# Tuning an antibody against a GntR family regulator

The target is a GntR family transcriptional regulator from the FCB group: MISIDHHNGIPVFRQIIDQVKFHVVSGLLAPGDELPSTRALSGQLGLNPMTVSKAYSLLEAEGLVERRRGRPLTVKPLRDQTVHAEKLEQLKPQLTQLATMVRQLGVDRAEVVDLFHSILDTLEEDNHDT

The starting binder is an antibody Fv: VH: EVQLQQSGAELVRPGASVKLSCTASGFKFTDYYLHWVKQRPEQGLEWIGRIYLSFLFTRYAPKFQDKATITADTSSNTAYLQLSSLTSEDTAVYYCTRPRGPKSKAFGYWGQGTTLTVSS VL: DIQMTQTTSSLSASLGDRVTISCRASQDVSKYLNWYQQKPDGTVKLLIYYASKLASGVPSRFSGSGSGTDYSLTISNLEQEDIATYFCQQGNDFPWTFGGGTKLEIK

The two are predicted to dock like this:
Amino acid sequence: MISIDHHNGIPVFRQIIDQVKFHVVSGLLAPGDELPSTRALSGQLGLNPMTVSKAYSLLEAEGLVERRRGRPLTVKPLRDQTVHAEKLEQLKPQLTQLATMVRQLGVDRAEVVDLFHSILDTLEEDNHDT
Amino acid sequence: EVQLQQSGAELVRPGASVKLSCTASGFKFTDYYLHWVKQRPEQGLEWIGRIYLSFLFTRYAPKFQDKATITADTSSNTAYLQLSSLTSEDTAVYYCTRPRGPKSKAFGYWGQGTTLTVSS
Amino acid sequence: DIQMTQTTSSLSASLGDRVTISCRASQDVSKYLNWYQQKPDGTVKLLIYYASKLASGVPSRFSGSGSGTDYSLTISNLEQEDIATYFCQQGNDFPWTFGGGTKLEIK
Repeated sequence: MISIDHHNGIPVFRQIIDQVKFHVVSGLLAPGDELPSTRALSGQLGLNPMTVSKAYSLLEAEGLVERRRGRPLTVKPLRDQTVHAEKLEQLKPQLTQLATMVRQLGVDRAEVVDLFHSILDTLEEDNHDT
Repeated sequence: EVQLQQSGAELVRPGASVKLSCTASGFKFTDYYLHWVKQRPEQGLEWIGRIYLSFLFTRYAPKFQDKATITADTSSNTAYLQLSSLTSEDTAVYYCTRPRGPKSKAFGYWGQGTTLTVSS
Repeated sequence: DIQMTQTTSSLSASLGDRVTISCRASQDVSKYLNWYQQKPDGTVKLLIYYASKLASGVPSRFSGSGSGTDYSLTISNLEQEDIATYFCQQGNDFPWTFGGGTKLEIK
């Protein structure tokens, strides 16, 4: 799901870039997928077209999308190493928030690690085609 | 209850364009892809393409890249299939379909189909 | 493109029978193989996804199996309502592709 928060202090074009990256890394967006026109996306999200255009230019500069003759901008294949590193970066804000809470609550670090393992174990890992 | 309601049958002339619609209800429209599938009696089922309804990203089968344009209007929960430069080969039933889940590769919900007839 | 082949285009069977419909992919589809039922009125319904998982609301007399390039759909205890055409579909590589269908008739 794509959502834009106008009040969180993060520039809107950056939010667009980060969410596109997340969708590519998670596999929801695939190599070969075509981006909408800046007019169509800006209309859908209620944004200035120049904001969307800036996001598109930066996505291209970062190598996440490419121009194809006669076609819209297209999602590029990512190297496996880049995908792995980006997955970890996507987790980092949430883990930082959790670590802060652990410190504030004074909970033993080893116990928190054990709890996280337990939570992972209770999640269904064999849920193909979700 | 998930429902995909498609527009009515169309009779059009060769060379024209047509825009078919698919109106969705019973789920959060922007969480999913919406796909279009063509069916001719002797050619079977052919996947045309899809649109990611949150960001309007599209993907087309190569055969349809110059024939089909998939769009959506999220304010009305409606997806569209536009077919251009119509020929007799475009006479078919067209289905819109939604995957089981956001990342699913299986078509869990189907519209009732729209019959398009291209006749001179 | 991955070609999906259902060599049996039509099949006739009796009520209560067990029937098996085969589907072969031109290359490995890693169990991203789905089965659909299309009734004579055109209504399409997902039966099996990920080769062997039963879709919601589908009777347990339907089952799927297979891996790699060879997959099958089995219908046990055939009922009158099972008169339909059955299609396989791969979701492993774009473009996603369908088999030619197997029309099942009850004699």

The site includes helical target residues such as H23, A40 and Q44, a loop running from L28 to P36, and the C-terminal tail around H128 and D129. Numbering runs sequentially along each chain, without a standard antibody scheme.

All structures and effects here come from computation, not experiment. Each variant is compared with the template, meaning the best design so far.

## 1. Heavy-chain L34I+Y52F

How does L34I+Y52F affect the predicted favourability of binding? It goes up, and this variant becomes the template.

Heavy-chain Y52 hydrogen-bonds to target H23 and rests against H23, L28 and L29. Phenylalanine lacks the hydroxyl but keeps both leucine contacts, suggesting that the hydrogen bond is dispensable. Heavy-chain position 34 makes no lasting target contact either way, though the credit cannot be divided between the mutations.

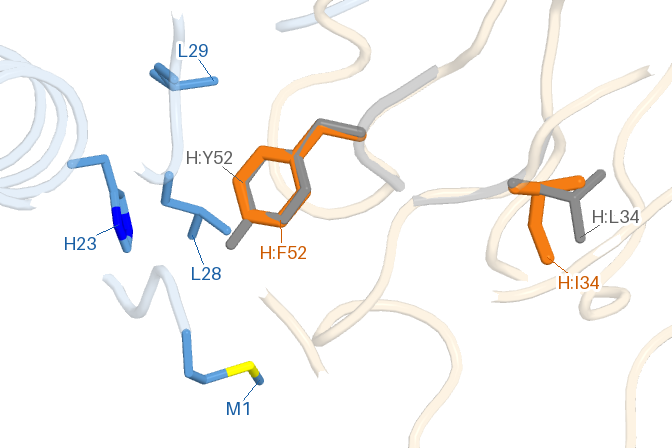
Heavy-chain L34I+Y52F, with old side chains in gray, new ones in orange, and target M1, H23, L28 and L29 in blue. Dashes in these pictures mark polar contacts in a single prediction; the description keeps to bonds found in a majority of the models.

## 2. Heavy-chain L56I+R100K

Does L56I+R100K improve or worsen binding? It is predicted to worsen it greatly.

In the template, heavy-chain L56 lies against target P36, A40 and Q44, while R100 hydrogen-bonds to the backbone of target D129. The variant has no reliable bound structure. Both swaps preserve chemical class, so side-chain shape may matter at one or both positions.

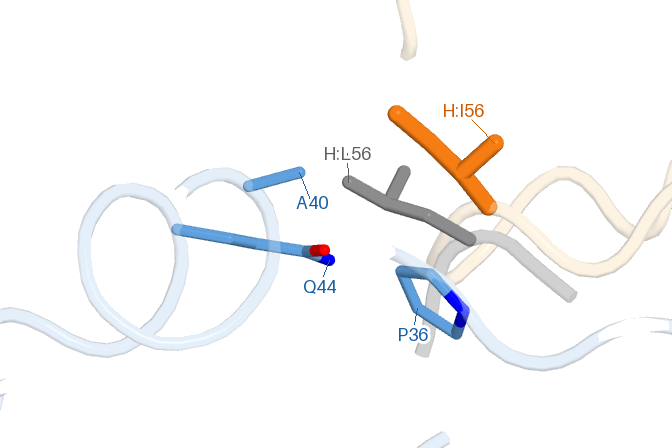
Heavy-chain L56I with target P36, A40 and Q44.

## 3. Heavy-chain T30S+R50M

Is T30S+R50M expected to increase affinity? No, a large decrease is expected.

Heavy-chain T30 only grazes target M1, but R50 forms a salt bridge with target D33. Uncharged methionine cannot replace that bridge, making it the likelier cause, although the variant cannot be placed on the target with confidence.

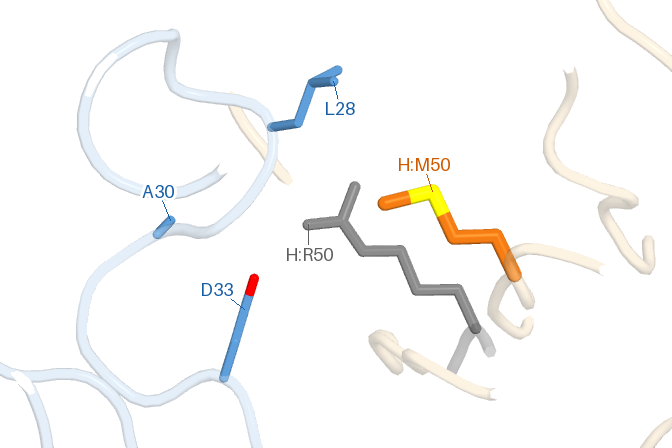
Heavy-chain R50M with target L28, A30 and D33.

## 4. Heavy-chain S54A+F55L

If we introduce S54A+F55L, does predicted binding go down? No, it goes up, and both mutations join the template.

Heavy-chain A54 gives up serine's hydrogen bond to the backbone of target I2, but still touches I2 and keeps its own backbone bond to target Q44. L55 retains the I2 contact and loses target V20. Heavy-chain T74 also gains a hydrogen bond to Q44, so the smaller pair may let this CDR-H2 loop settle better.

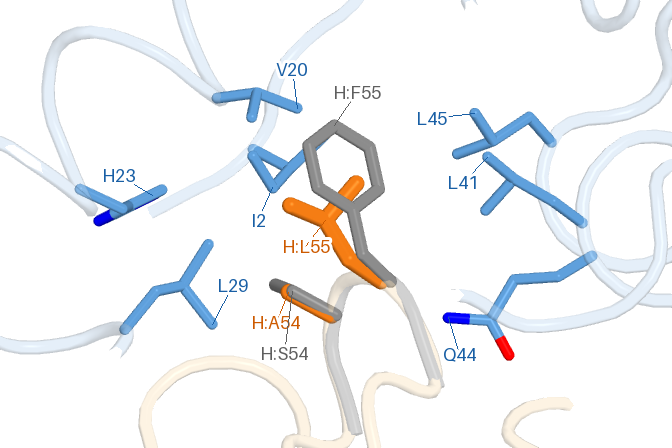
Heavy-chain S54A+F55L with target residues including I2, V20 and Q44.

## 5. Heavy-chain A54F+L56Q

What does A54F+L56Q do to the computed favourability of binding? It falls sharply.

Heavy-chain A54 sits against target I2 and Q44, and L56 covers target P36, A40 and Q44. No dependable complex emerges for the variant. Phenylalanine may crowd the loop, glutamine may be too polar for the proline and alanine patch, or both.

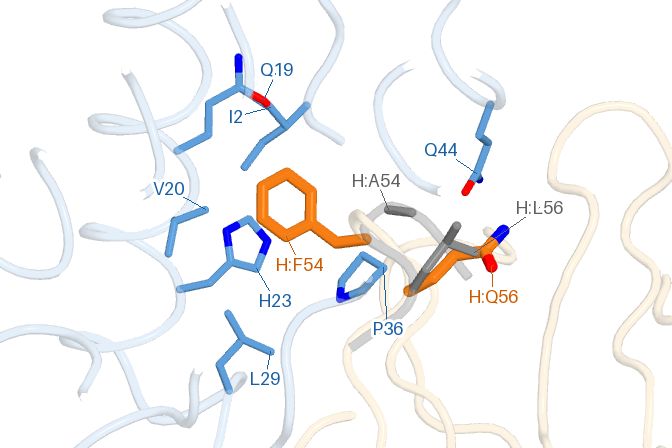
Heavy-chain A54F+L56Q with target residues including I2, P36 and Q44.

## 6. Heavy-chain F57V+R59H

Is binding better or worse with F57V+R59H? The prediction is worse.

Heavy-chain F57 spans target V20, L29, E34, L35, P36 and V75, whereas valine reaches only L29 and D33. Heavy-chain H59 still touches target G32, but trades arginine's salt bridge with D33 for a hydrogen bond and loses the bond to the P31 backbone. Packing and charge pairing could both contribute.

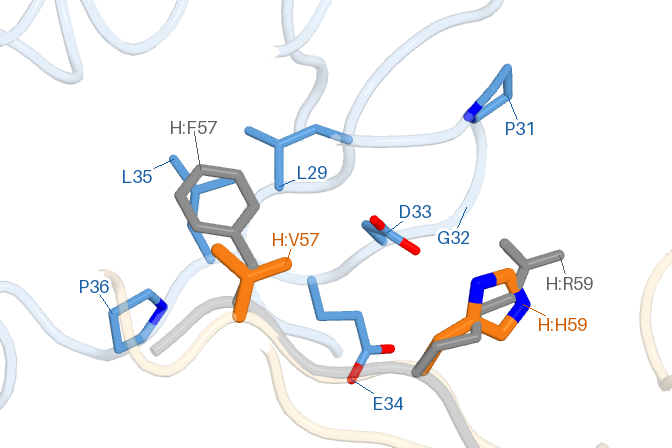
Heavy-chain F57V+R59H with target L29 and P31 through P36.

## 7. Heavy-chain K28V+L56W

Should we expect higher affinity from K28V+L56W? No, a steep drop is expected.

Heavy-chain K28 hardly reaches target M1, while L56 is nestled against target P36, A40 and Q44. Tryptophan may be too bulky there, though the variant yields no trustworthy binding geometry to check.

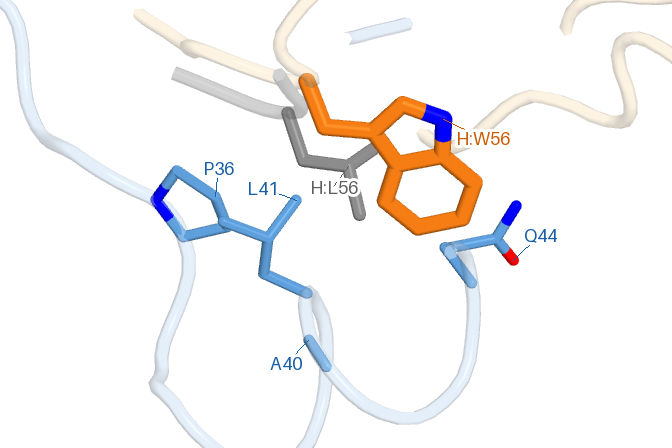
Heavy-chain L56W with target P36, A40, L41 and Q44.

## 8. Heavy-chain F57V

If we introduce F57V alone, does binding go down? Yes, it is predicted to drop.

Valine touches target L29, D33 and L35, but loses the ring's contacts with V20, E34, P36 and V75. Heavy-chain T74 also lets go of target Q44, and contacts at the tail rearrange. Being hydrophobic is apparently insufficient here without phenylalanine's broad surface.

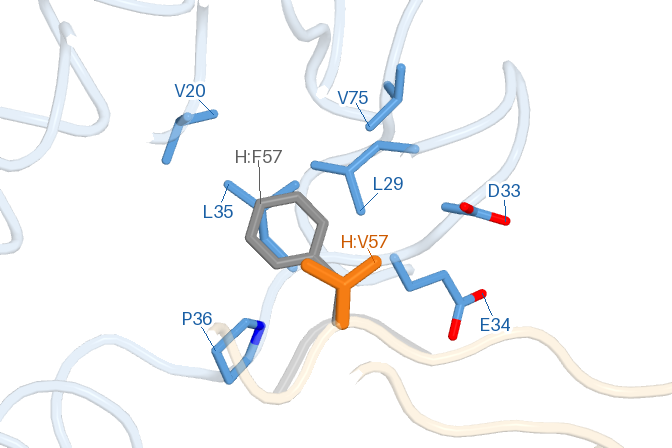
Heavy-chain F57V with target V20, L29, D33 through P36, and V75.

## 9. Heavy-chain S104R

How does modelled binding respond to S104R? It becomes far less favourable.

Heavy-chain S104, in CDR-H3, sits against target D129 and hydrogen-bonds to it. Arginine looks like a natural partner for aspartate, yet the variant finds no convincing bound arrangement. Its long side chain may not fit where serine does.

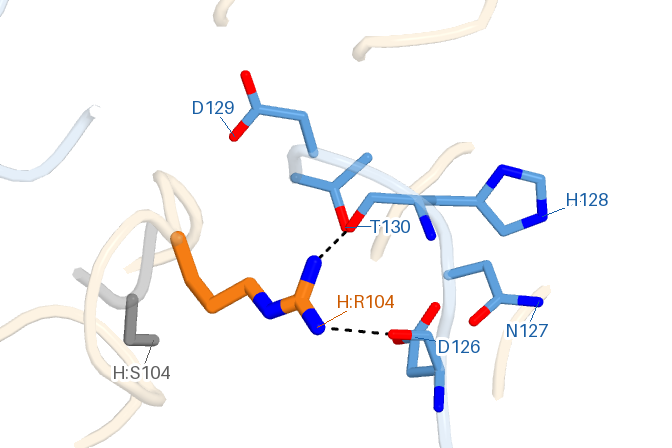
Heavy-chain S104R with target D126 through T130.

## 10. Heavy-chain S104L + light-chain Y32R

Does S104L+Y32R help or hurt? It hurts predicted binding badly.

Leucine cannot make serine's hydrogen bond to target D129 and merely brushes D126 and T130. Light-chain position 32 swaps a glancing contact with D129 for one with T130. Heavy-chain R100 loses its bond to the D129 backbone and light-chain Y49 its packing there, suggesting a looser hold on the tail.

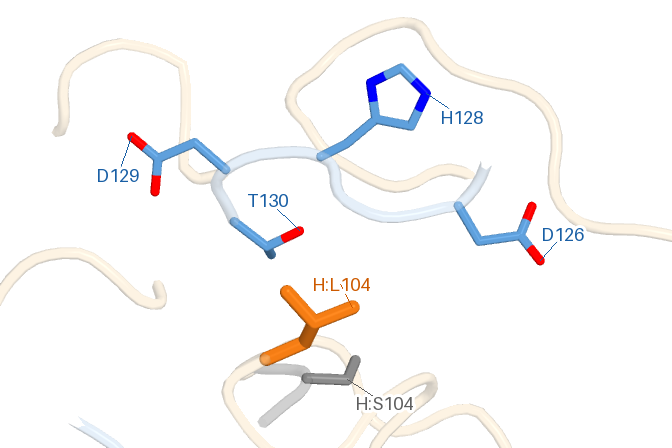
Heavy-chain S104L with target D126, H128, D129 and T130.

## 11. Heavy-chain P102A + light-chain Y50V

Is P102A+Y50V expected to raise affinity? No, a decrease is expected.

Light-chain Y50 lies against target H128, while valine contacts D129 instead. Heavy-chain position 102 only skims the target either way, but removing proline may loosen CDR-H3. Among other shifts, heavy-chain R59 loses its salt bridge with target D33, so no single cause stands out.

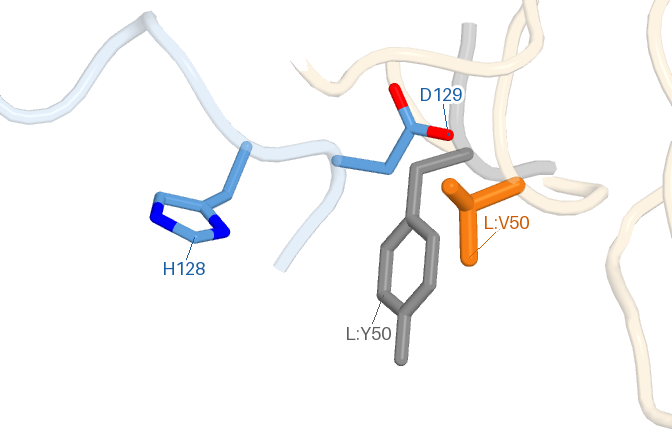
Light-chain Y50V with target H128 and D129.

## 12. Heavy-chain F52Q+S104Y

Does binding fall if we introduce F52Q+S104Y? Yes, a large fall is predicted.

Heavy-chain F52 presses against target H23, L28 and L29, and S104 bonds to target D129. How the variant would sit is unresolved. Polar glutamine probably suits the leucines poorly, and tyrosine may crowd the tail.

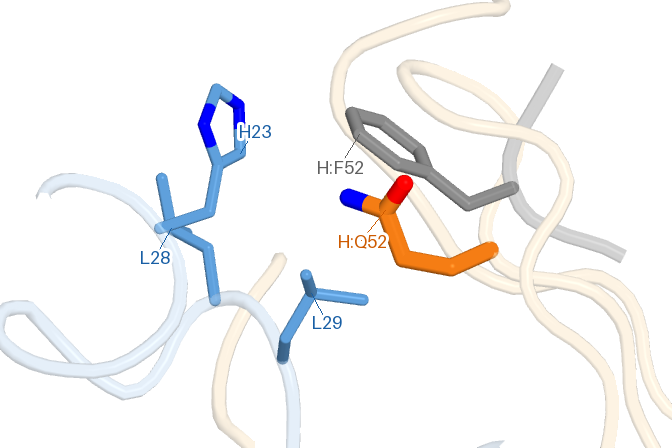
Heavy-chain F52Q with target H23, L28 and L29.

## 13. Heavy-chain Y33H

How is the computed favourability of binding affected by Y33H? It rises, and the mutation enters the template.

Histidine preserves tyrosine's packing against target L28 and its hydrogen bond to that residue's backbone. The bond to target D33 disappears, while heavy-chain L55 picks up target V20. The smaller ring may fit more comfortably, though the contacts do not clearly explain the gain.

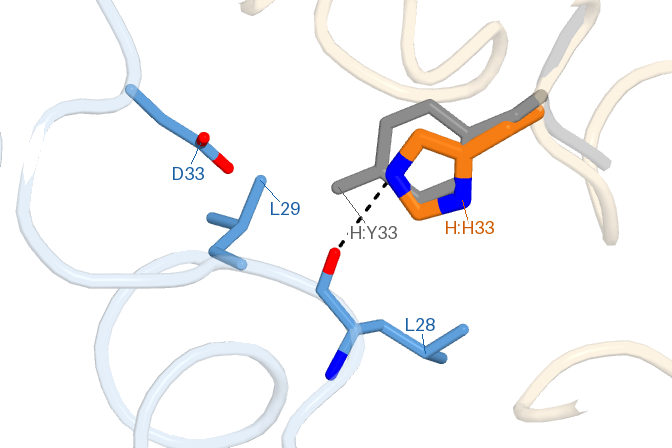
Heavy-chain Y33H with target L28, L29 and D33.

## 14. Heavy-chain T58Q

Does T58Q improve or worsen binding? It makes predicted binding much worse.

Both residues form the same backbone-to-backbone hydrogen bond with target E34, so the local contact offers no explanation. The losses appear elsewhere: heavy-chain R100 releases the backbone of target D129, and light-chain Y50 leaves target H128. The effect may be indirect.

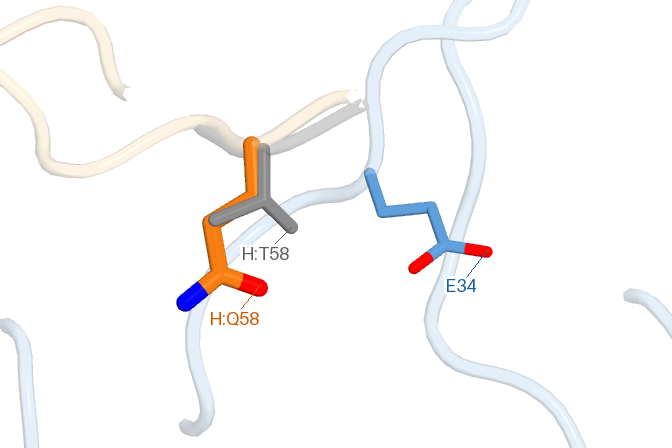
Heavy-chain T58Q with target E34.

## 15. Heavy-chain R50V+S104N

Is an affinity gain expected from R50V+S104N? No, a large loss is expected.

Valine cannot reproduce the salt bridge from heavy-chain R50 to target D33. Asparagine can form hydrogen bonds, but may miss serine's geometry at target D129. The variant's placement is uncertain, and either mutation could be responsible.

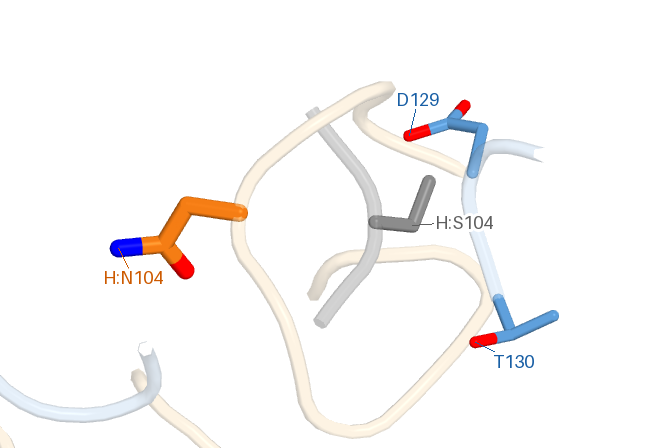
Heavy-chain S104N, laid onto the template's pose, with target D129 and T130.

## 16. Heavy-chain L53T+F107L

If we introduce L53T+F107L, does binding go down? No, it is predicted to go up, and both mutations are kept.

Heavy-chain L53 scarcely meets target Q44 in the template, while T53 restores a backbone hydrogen bond to it that the starting design has. Heavy-chain position 107 has no persistent target contact before or after, and F57 loses a contact with target D33. Either mutation might act by adjusting loop position.

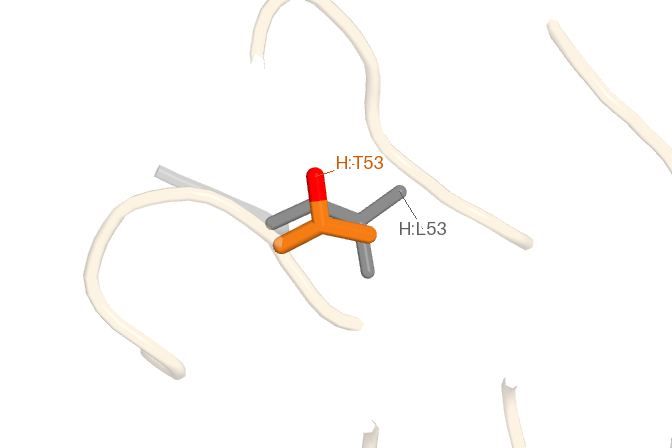
Heavy-chain L53T, with no target residue close enough to draw.

## What this target wants

Variant 16 is the best design overall, with predicted binding far better than the start. It carries heavy-chain Y33H+L34I+Y52F+L53T+S54A+F55L+F107L and an unchanged light chain.

Its sequence is: VH: EVQLQQSGAELVRPGASVKLSCTASGFKFTDYHIHWVKQRPEQGLEWIGRIFTALLFTRYAPKFQDKATITADTSSNTAYLQLSSLTSEDTAVYYCTRPRGPKSKALGYWGQGTTLTVSS VL: DIQMTQTTSSLSASLGDRVTISCRASQDVSKYLNWYQQKPDGTVKLLIYYASKLASGVPSRFSGSGSGTDYSLTISNLEQEDIATYFCQQGNDFPWTFGGGTKLEIK

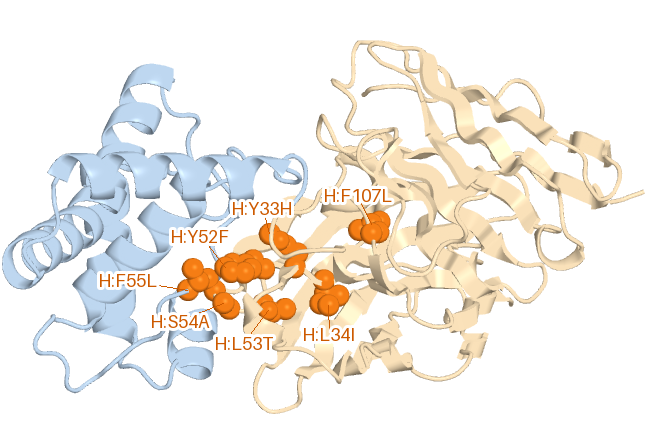
The whole final complex, with the target in pale blue, the binder in pale orange and mutated side chains as orange spheres.

The predictions favour a hydrophobic centre in CDR-H2. Heavy-chain F52 covers target H23, L28 and L29, L56 fits against target P36 and A40, and F57 spreads a broad ring across the target's loop. Beside them, the favoured combinations use compact heavy-chain T53, A54 and L55, with the first two offering backbone bonds to target Q44.

Around that centre, they favour specific polar partners: heavy-chain arginines at 50 and 59 for target D33, heavy-chain H33 for the backbone of target L28, and threonine at heavy-chain 58 alongside target E34. At the tail, heavy-chain R100 and the small S104 hold target D129, while aromatic light-chain Y50 meets target H128.

The clearest mutations to avoid are heavy-chain F57V, T58Q and S104R, each predicted to weaken binding alone. Every variant replacing heavy-chain R50, L56 or S104 also fares far worse, although most of that evidence comes from paired mutations. Overall, the predictions favour modest trimming around these anchors over added bulk.